The target is a bacterial lysozyme. Its binding site is a largely helical patch of hydrophobic and polar residues, bordered by a stretch near the N-terminus.

Target sequence: MAESGSTNAERLLEQLRRDEGAVRDRDGRHAAYRCPAGKLTIGYGHNLEANPLPGMGEGATMVEHEAAKLLERDAELVTGQVLRALPWSITLDFPRFAVLVNMAFNMGIAGLCSFTGTLADVKRGDYAGAARRMRASKWAFQVKERARRLIRQMETGQWQ

The starting binder, a 64-residue miniprotein with three helices: SLFETLVEVMMDTVAAKGKTLSREEAEKLVAPIAEALKYGPPKDPEKRKKVKESKEIYKKLLEN

All structures and changes in binding described here are predicted by computation, not measured. Each variant mutates the binder and is compared with the baseline, the best design so far.

## Variant 1

Binder Leu37, in helix 2, rests against target Phe94 and Phe97. Does Leu37 to Thr strengthen the binder's hold?

Prediction: No, binding gets weaker. Thr37 keeps Phe94 and makes a backbone hydrogen bond to target Asn8, but loses Phe97. Threonine, short and branched near the backbone, may suit this helical position poorly.

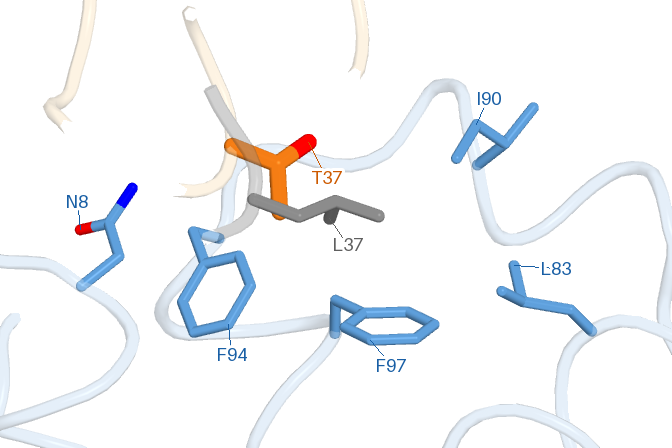
Leu37 to Thr near target Phe94 and Phe97, with the old side chain gray, the new one orange and target residues blue. The close-ups each come from a single predicted structure, whose polar contacts are dashed; the text goes by what most predictions agree on, which may be fewer bonds.

## Variant 2

Binder Thr13, in helix 1, touches target Pro87, while loop residue Gly40 grazes target Asn8. Should we worry about combining Thr13 to Ser with Gly40 to Glu?

Prediction: No, binding should improve greatly, and this becomes the baseline. Ser13 keeps Pro87, and Glu40 hydrogen-bonds to the backbone of target Gly5. Binder Leu6 and Val9 gain target Ile90 and Pro87 respectively, although helix 1 loses its contacts with target Glu76 and its salt bridge to Arg84. The loop bond or the new packing may explain the gain, but neither mutation is tested alone.

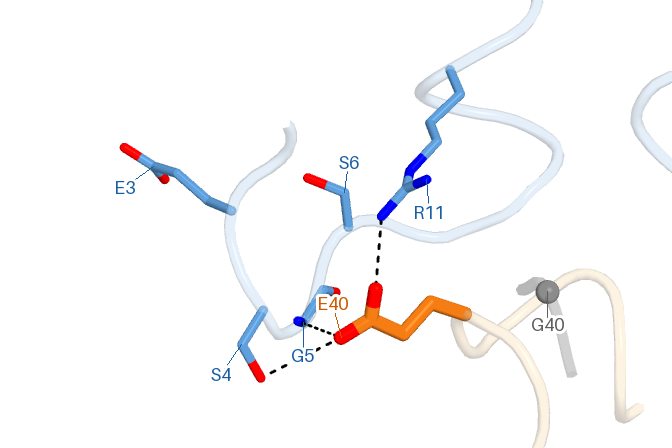
Gly40 to Glu near target Ser4, Gly5 and Ser6, with the old binder laid onto the new pose.

## Variant 3

Binder Tyr58, in helix 3, lies against target Pro87, Ile90 and Thr91. What would you expect from Tyr58 to Phe?

Prediction: Expect weaker binding. The ring keeps Pro87 and Ile90 but loses Thr91, suggesting that tyrosine's hydroxyl helps it span this partly polar surface.

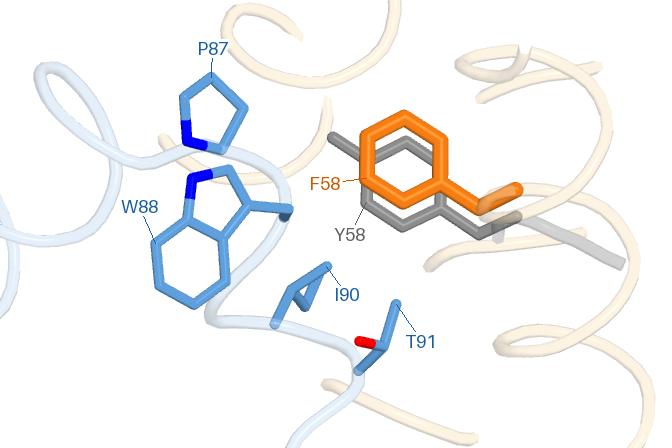
Tyr58 to Phe beside target Pro87, Ile90 and Thr91.

## Variant 4

Binder Leu62, late in helix 3, contacts target Trp88. Does Leu62 to Tyr tighten binding?

Prediction: No, binding gets much weaker. Tyr62 still meets Trp88, and the contacts do not explain the drop. The larger, more polar side chain may fit less comfortably.

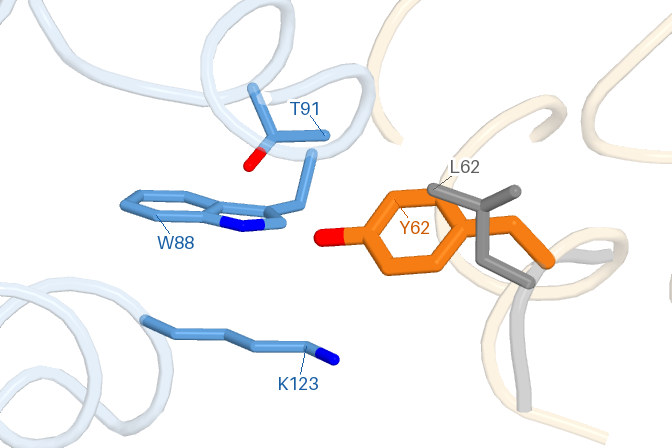
Leu62 to Tyr beside target Trp88, Thr91 and Lys123.

## Variant 5

Binder Lys55, in helix 3, touches target Thr91 and hydrogen-bonds to the backbone of target Leu92. Could Lys55 to His wreck binding?

Prediction: No, it seems to leave binding alone, and the baseline stays. His55 keeps Thr91 but drops the Leu92 bond, which therefore looks dispensable.

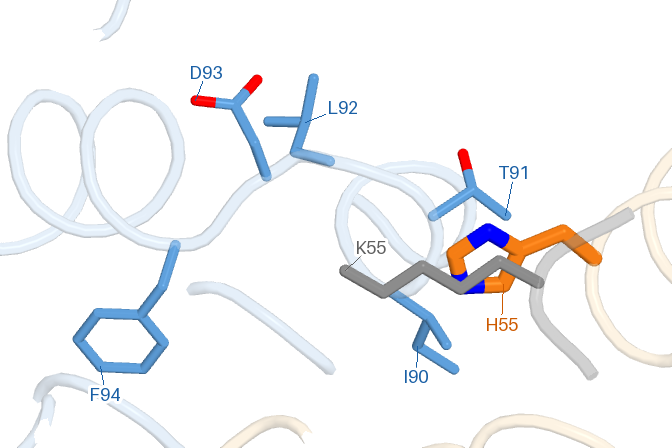
Lys55 to His near target Thr91 and Leu92.

## Variant 6

Binder Lys55 meets target Thr91 and Leu92, while Tyr58 covers target Pro87, Ile90 and Thr91. What should Lys55 to Arg with Tyr58 to Leu do?

Prediction: Binding likely weakens. Arg55 keeps lysine's contacts and adds target Phe94, but Leu58 reaches only Ile90. Losing the ring is a plausible cause, though this pair cannot separate the two effects.

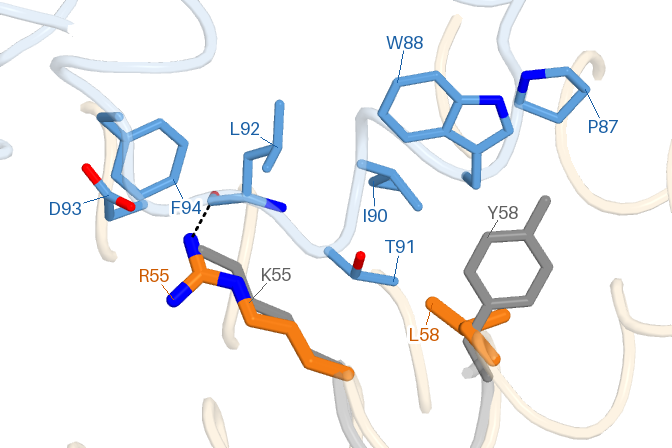
Lys55 to Arg and Tyr58 to Leu near target Pro87, Ile90, Thr91 and Phe94.

## Variant 7

Binder Leu37 touches target Phe94 and shares a backbone hydrogen bond with target Ala9, while Lys55 meets target Thr91 and Leu92. Does Leu37 to Asn with Lys55 to Tyr strengthen the hold?

Prediction: No, binding stays roughly where it was, and neither mutation is kept. The Phe94 and Thr91 contacts survive, while the Ala9 and Leu92 bonds go. New backbone bonds from binder Asn37 and Lys38 to target Asn8 may compensate.

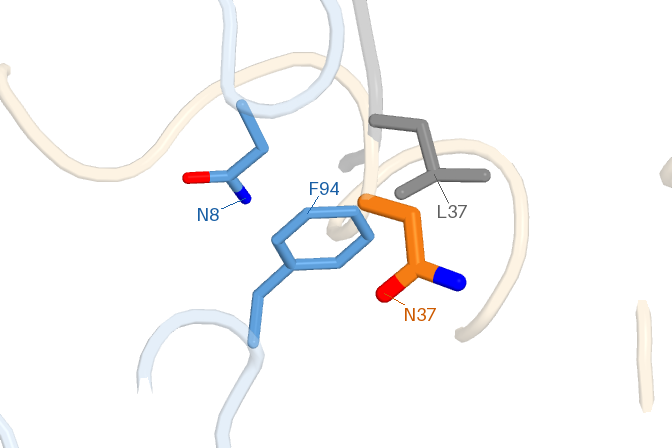
Leu37 to Asn beside target Asn8 and Phe94.

## Variant 8

Binder Tyr58 spans target Pro87, Ile90 and Thr91. Is Tyr58 to Leu alone a cause for concern?

Prediction: Yes, binding should worsen. Leu58 retains only Ile90, and binder Leu62 loses target Trp88. Since phenylalanine also falls short, hydrophobicity alone seems insufficient here. This mutation could account for the loss in variant 6.

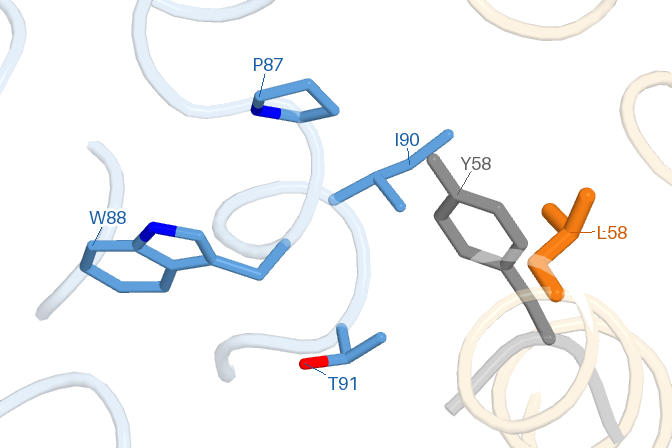
Tyr58 to Leu near target Pro87, Trp88, Ile90 and Thr91.

## Variant 9

Binder Lys59, in helix 3, only brushes target Thr91. What would you expect from Lys59 to Asn?

Prediction: Expect weaker binding. Asn59 sits against Thr91, and binder Tyr58 gains a hydrogen bond to target Pro87, so the contacts offer no explanation. Asparagine's low helix propensity may be responsible.

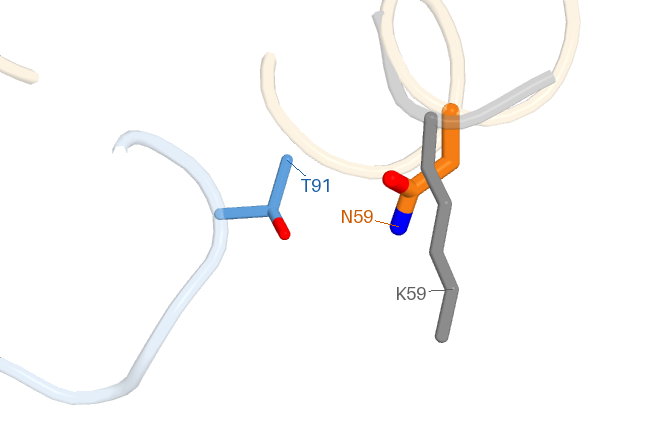
Lys59 to Asn beside target Thr91.

## Variant 10

Binder Ile33, in helix 2, leans on target Ile90. Does Ile33 to Thr improve the grip?

Prediction: No, binding gets far weaker. Thr33 still touches Ile90, but a smaller side chain bearing a hydroxyl is probably a poor partner for that hydrocarbon surface.

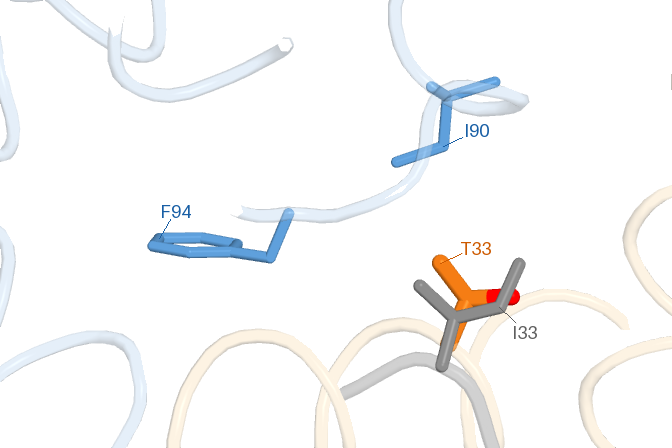
Ile33 to Thr near target Ile90 and Phe94.

## Variant 11

Binder Ile33 again starts against target Ile90. Should Ile33 to Val worry us?

Prediction: Yes, binding is expected to worsen, though less than with threonine. Val33 keeps the contact and is nonpolar, but has one carbon fewer than isoleucine. Both size and hydrophobicity appear to matter.

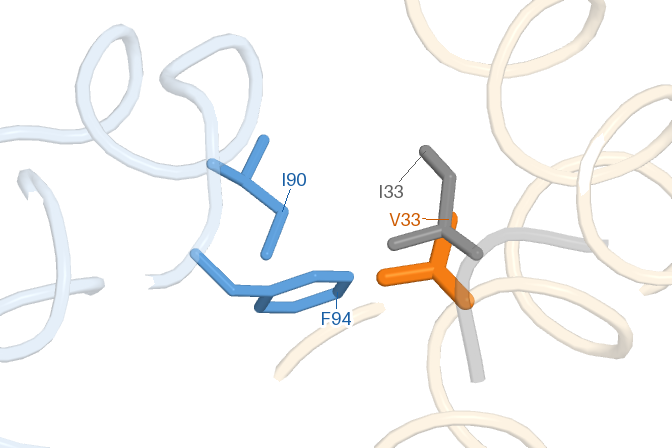
Ile33 to Val near target Ile90 and Phe94.

## Variant 12

Binder Lys55 contacts target Thr91 and the Leu92 backbone. What would follow from Lys55 to Leu?

Prediction: Expect much weaker binding. Leu55 trades both contacts for target Ile90, and binder Leu62 loses target Trp88. Histidine gives up the Leu92 bond harmlessly, so the likelier problem is leaving Thr91 or putting a wholly nonpolar side chain at this polar edge.

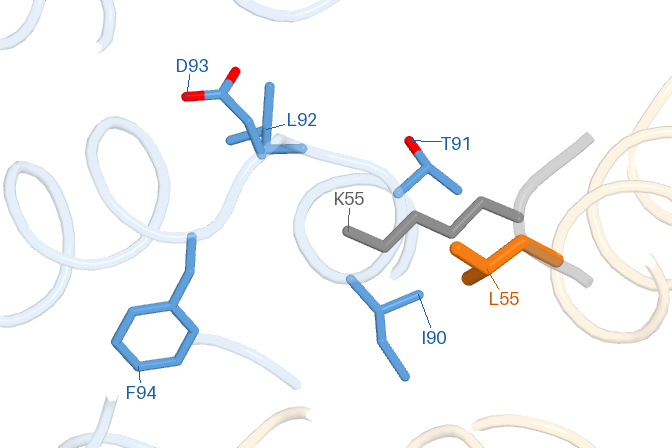
Lys55 to Leu near target Ile90, Thr91 and Leu92.

## Variant 13

Binder Tyr39, in the loop after helix 2, skims target Thr7 and Asn8. Does Tyr39 to Gln strengthen binding?

Prediction: Yes, binding strengthens, and Gln39 joins the baseline. It only grazes Thr7, while binder Tyr58 gains a hydrogen bond to the backbone of target Pro87. That bond also appears in variant 9, so the contacts leave the gain largely unexplained.

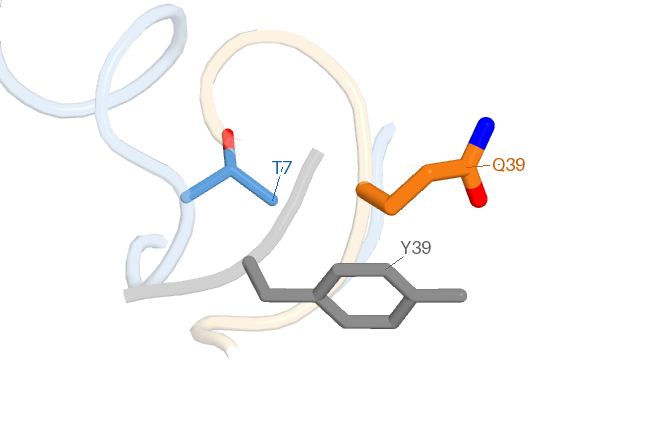
Tyr39 to Gln beside target Thr7.

## Variant 14

Binder Leu37 touches target Phe94 and bonds through its backbone to target Ala9. Might Leu37 to Trp spoil binding?

Prediction: No, it should enhance it, and Trp37 is carried forward. It reaches target Leu83, Ile90, Phe94 and Phe97 and hydrogen-bonds to the Leu92 backbone in place of binder Lys55. Its own backbone bond moves to target Asn8. The indole probably fills this hydrophobic patch more fully while its NH finds a polar partner.

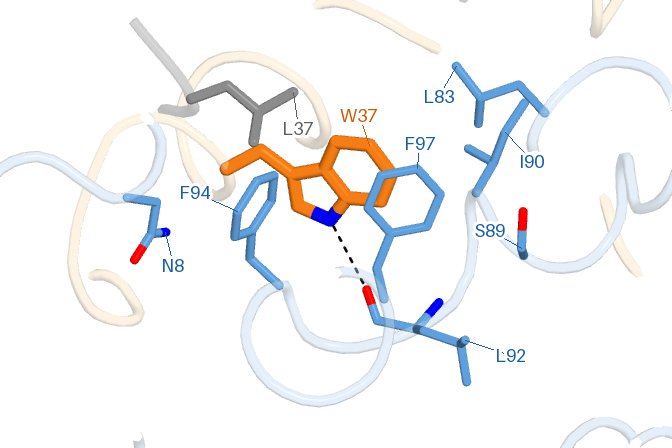
Leu37 to Trp among target Leu83, Ile90, Leu92, Phe94 and Phe97.

## Variant 15

Binder Asp12, in helix 1, now scarcely reaches target Arg84. What would you expect from Asp12 to Glu?

Prediction: Expect roughly unchanged binding, so Asp12 stays. The longer Glu12 forms a salt bridge with Arg84, while binder Trp37 loses target Leu83. These may cancel, or competition from water may leave the bridge worth little.

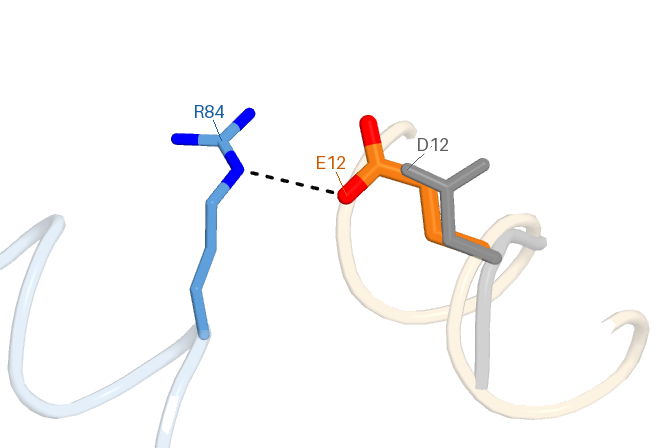
Asp12 to Glu beside target Arg84.

## Variant 16

Binder Lys59 now rests on target Thr91. Does Lys59 to Glu tighten the hold?

Prediction: No, binding stays about level, and the baseline stands. Glu59 keeps the contact despite the reversed charge. Given the asparagine result, length or helix propensity seems more important here than the sign of the charge.

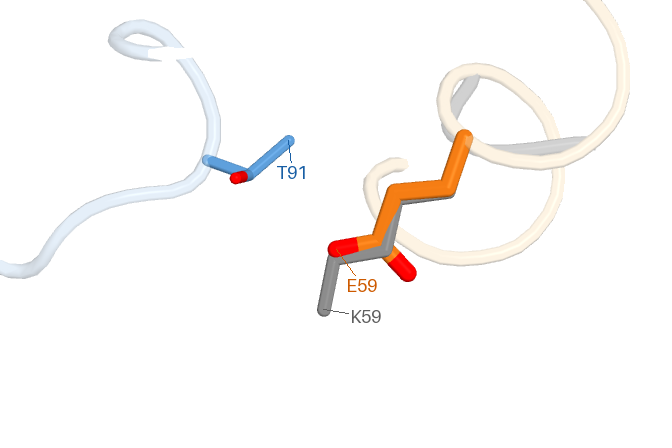
Lys59 to Glu beside target Thr91.

## Variant 17

In binder helix 1, Leu6 touches target Leu83 and Ile90, and Ser13 touches target Pro87. Should we worry about Leu6 to Tyr with Ser13 to Glu?

Prediction: Yes, binding should worsen. Both positions keep their partners, and helix 1 gains contacts, but binder Ile33 loses target Ile90, and binder Trp37 loses target Leu83 and its Asn8 bond. Added bulk may displace helix 2, though neither mutation can be singled out.

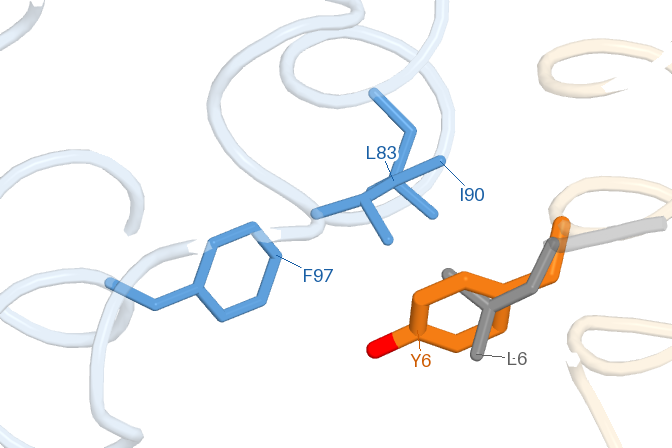
Leu6 to Tyr near target Leu83, Ile90 and Phe97.

## What this target wants

The best design is variant 14, predicted to bind far better than the start, with a confidently modelled interface. It carries Thr13 to Ser, Leu37 to Trp, Tyr39 to Gln and Gly40 to Glu.

Final sequence: SLFETLVEVMMDSVAAKGKTLSREEAEKLVAPIAEAWKQEPPKDPEKRKKVKESKEIYKKLLEN

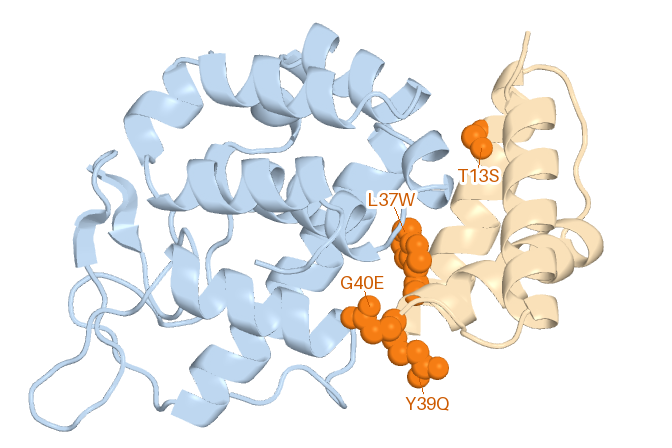
The final complex, with the target pale blue, the binder pale orange and side chains that differ from the start as orange spheres.

The predictions favor close hydrophobic coverage around target Ile90. On the binder, that means tryptophan at 37, offering a broad ring and a hydrogen bond donor, and isoleucine at 33, with Leu6 and Val9 alongside. In helix 3 they favor Tyr58, hydroxyl included, across target Pro87, Ile90 and Thr91, and Leu62 against target Trp88.

At the binder's edges they favor polar residues: Gln39, and Ser13 with Glu40 as a pair. Position 55 accepts lysine or histidine, and 59 lysine or glutamate. An added salt bridge to target Arg84 brings no clear predicted benefit.

The predictions argue against smaller or polar residues at binder position 33, threonine at 37, leucine at 55, phenylalanine or leucine at 58, asparagine at 59, tyrosine at 62, and enlarging 6 and 13 together.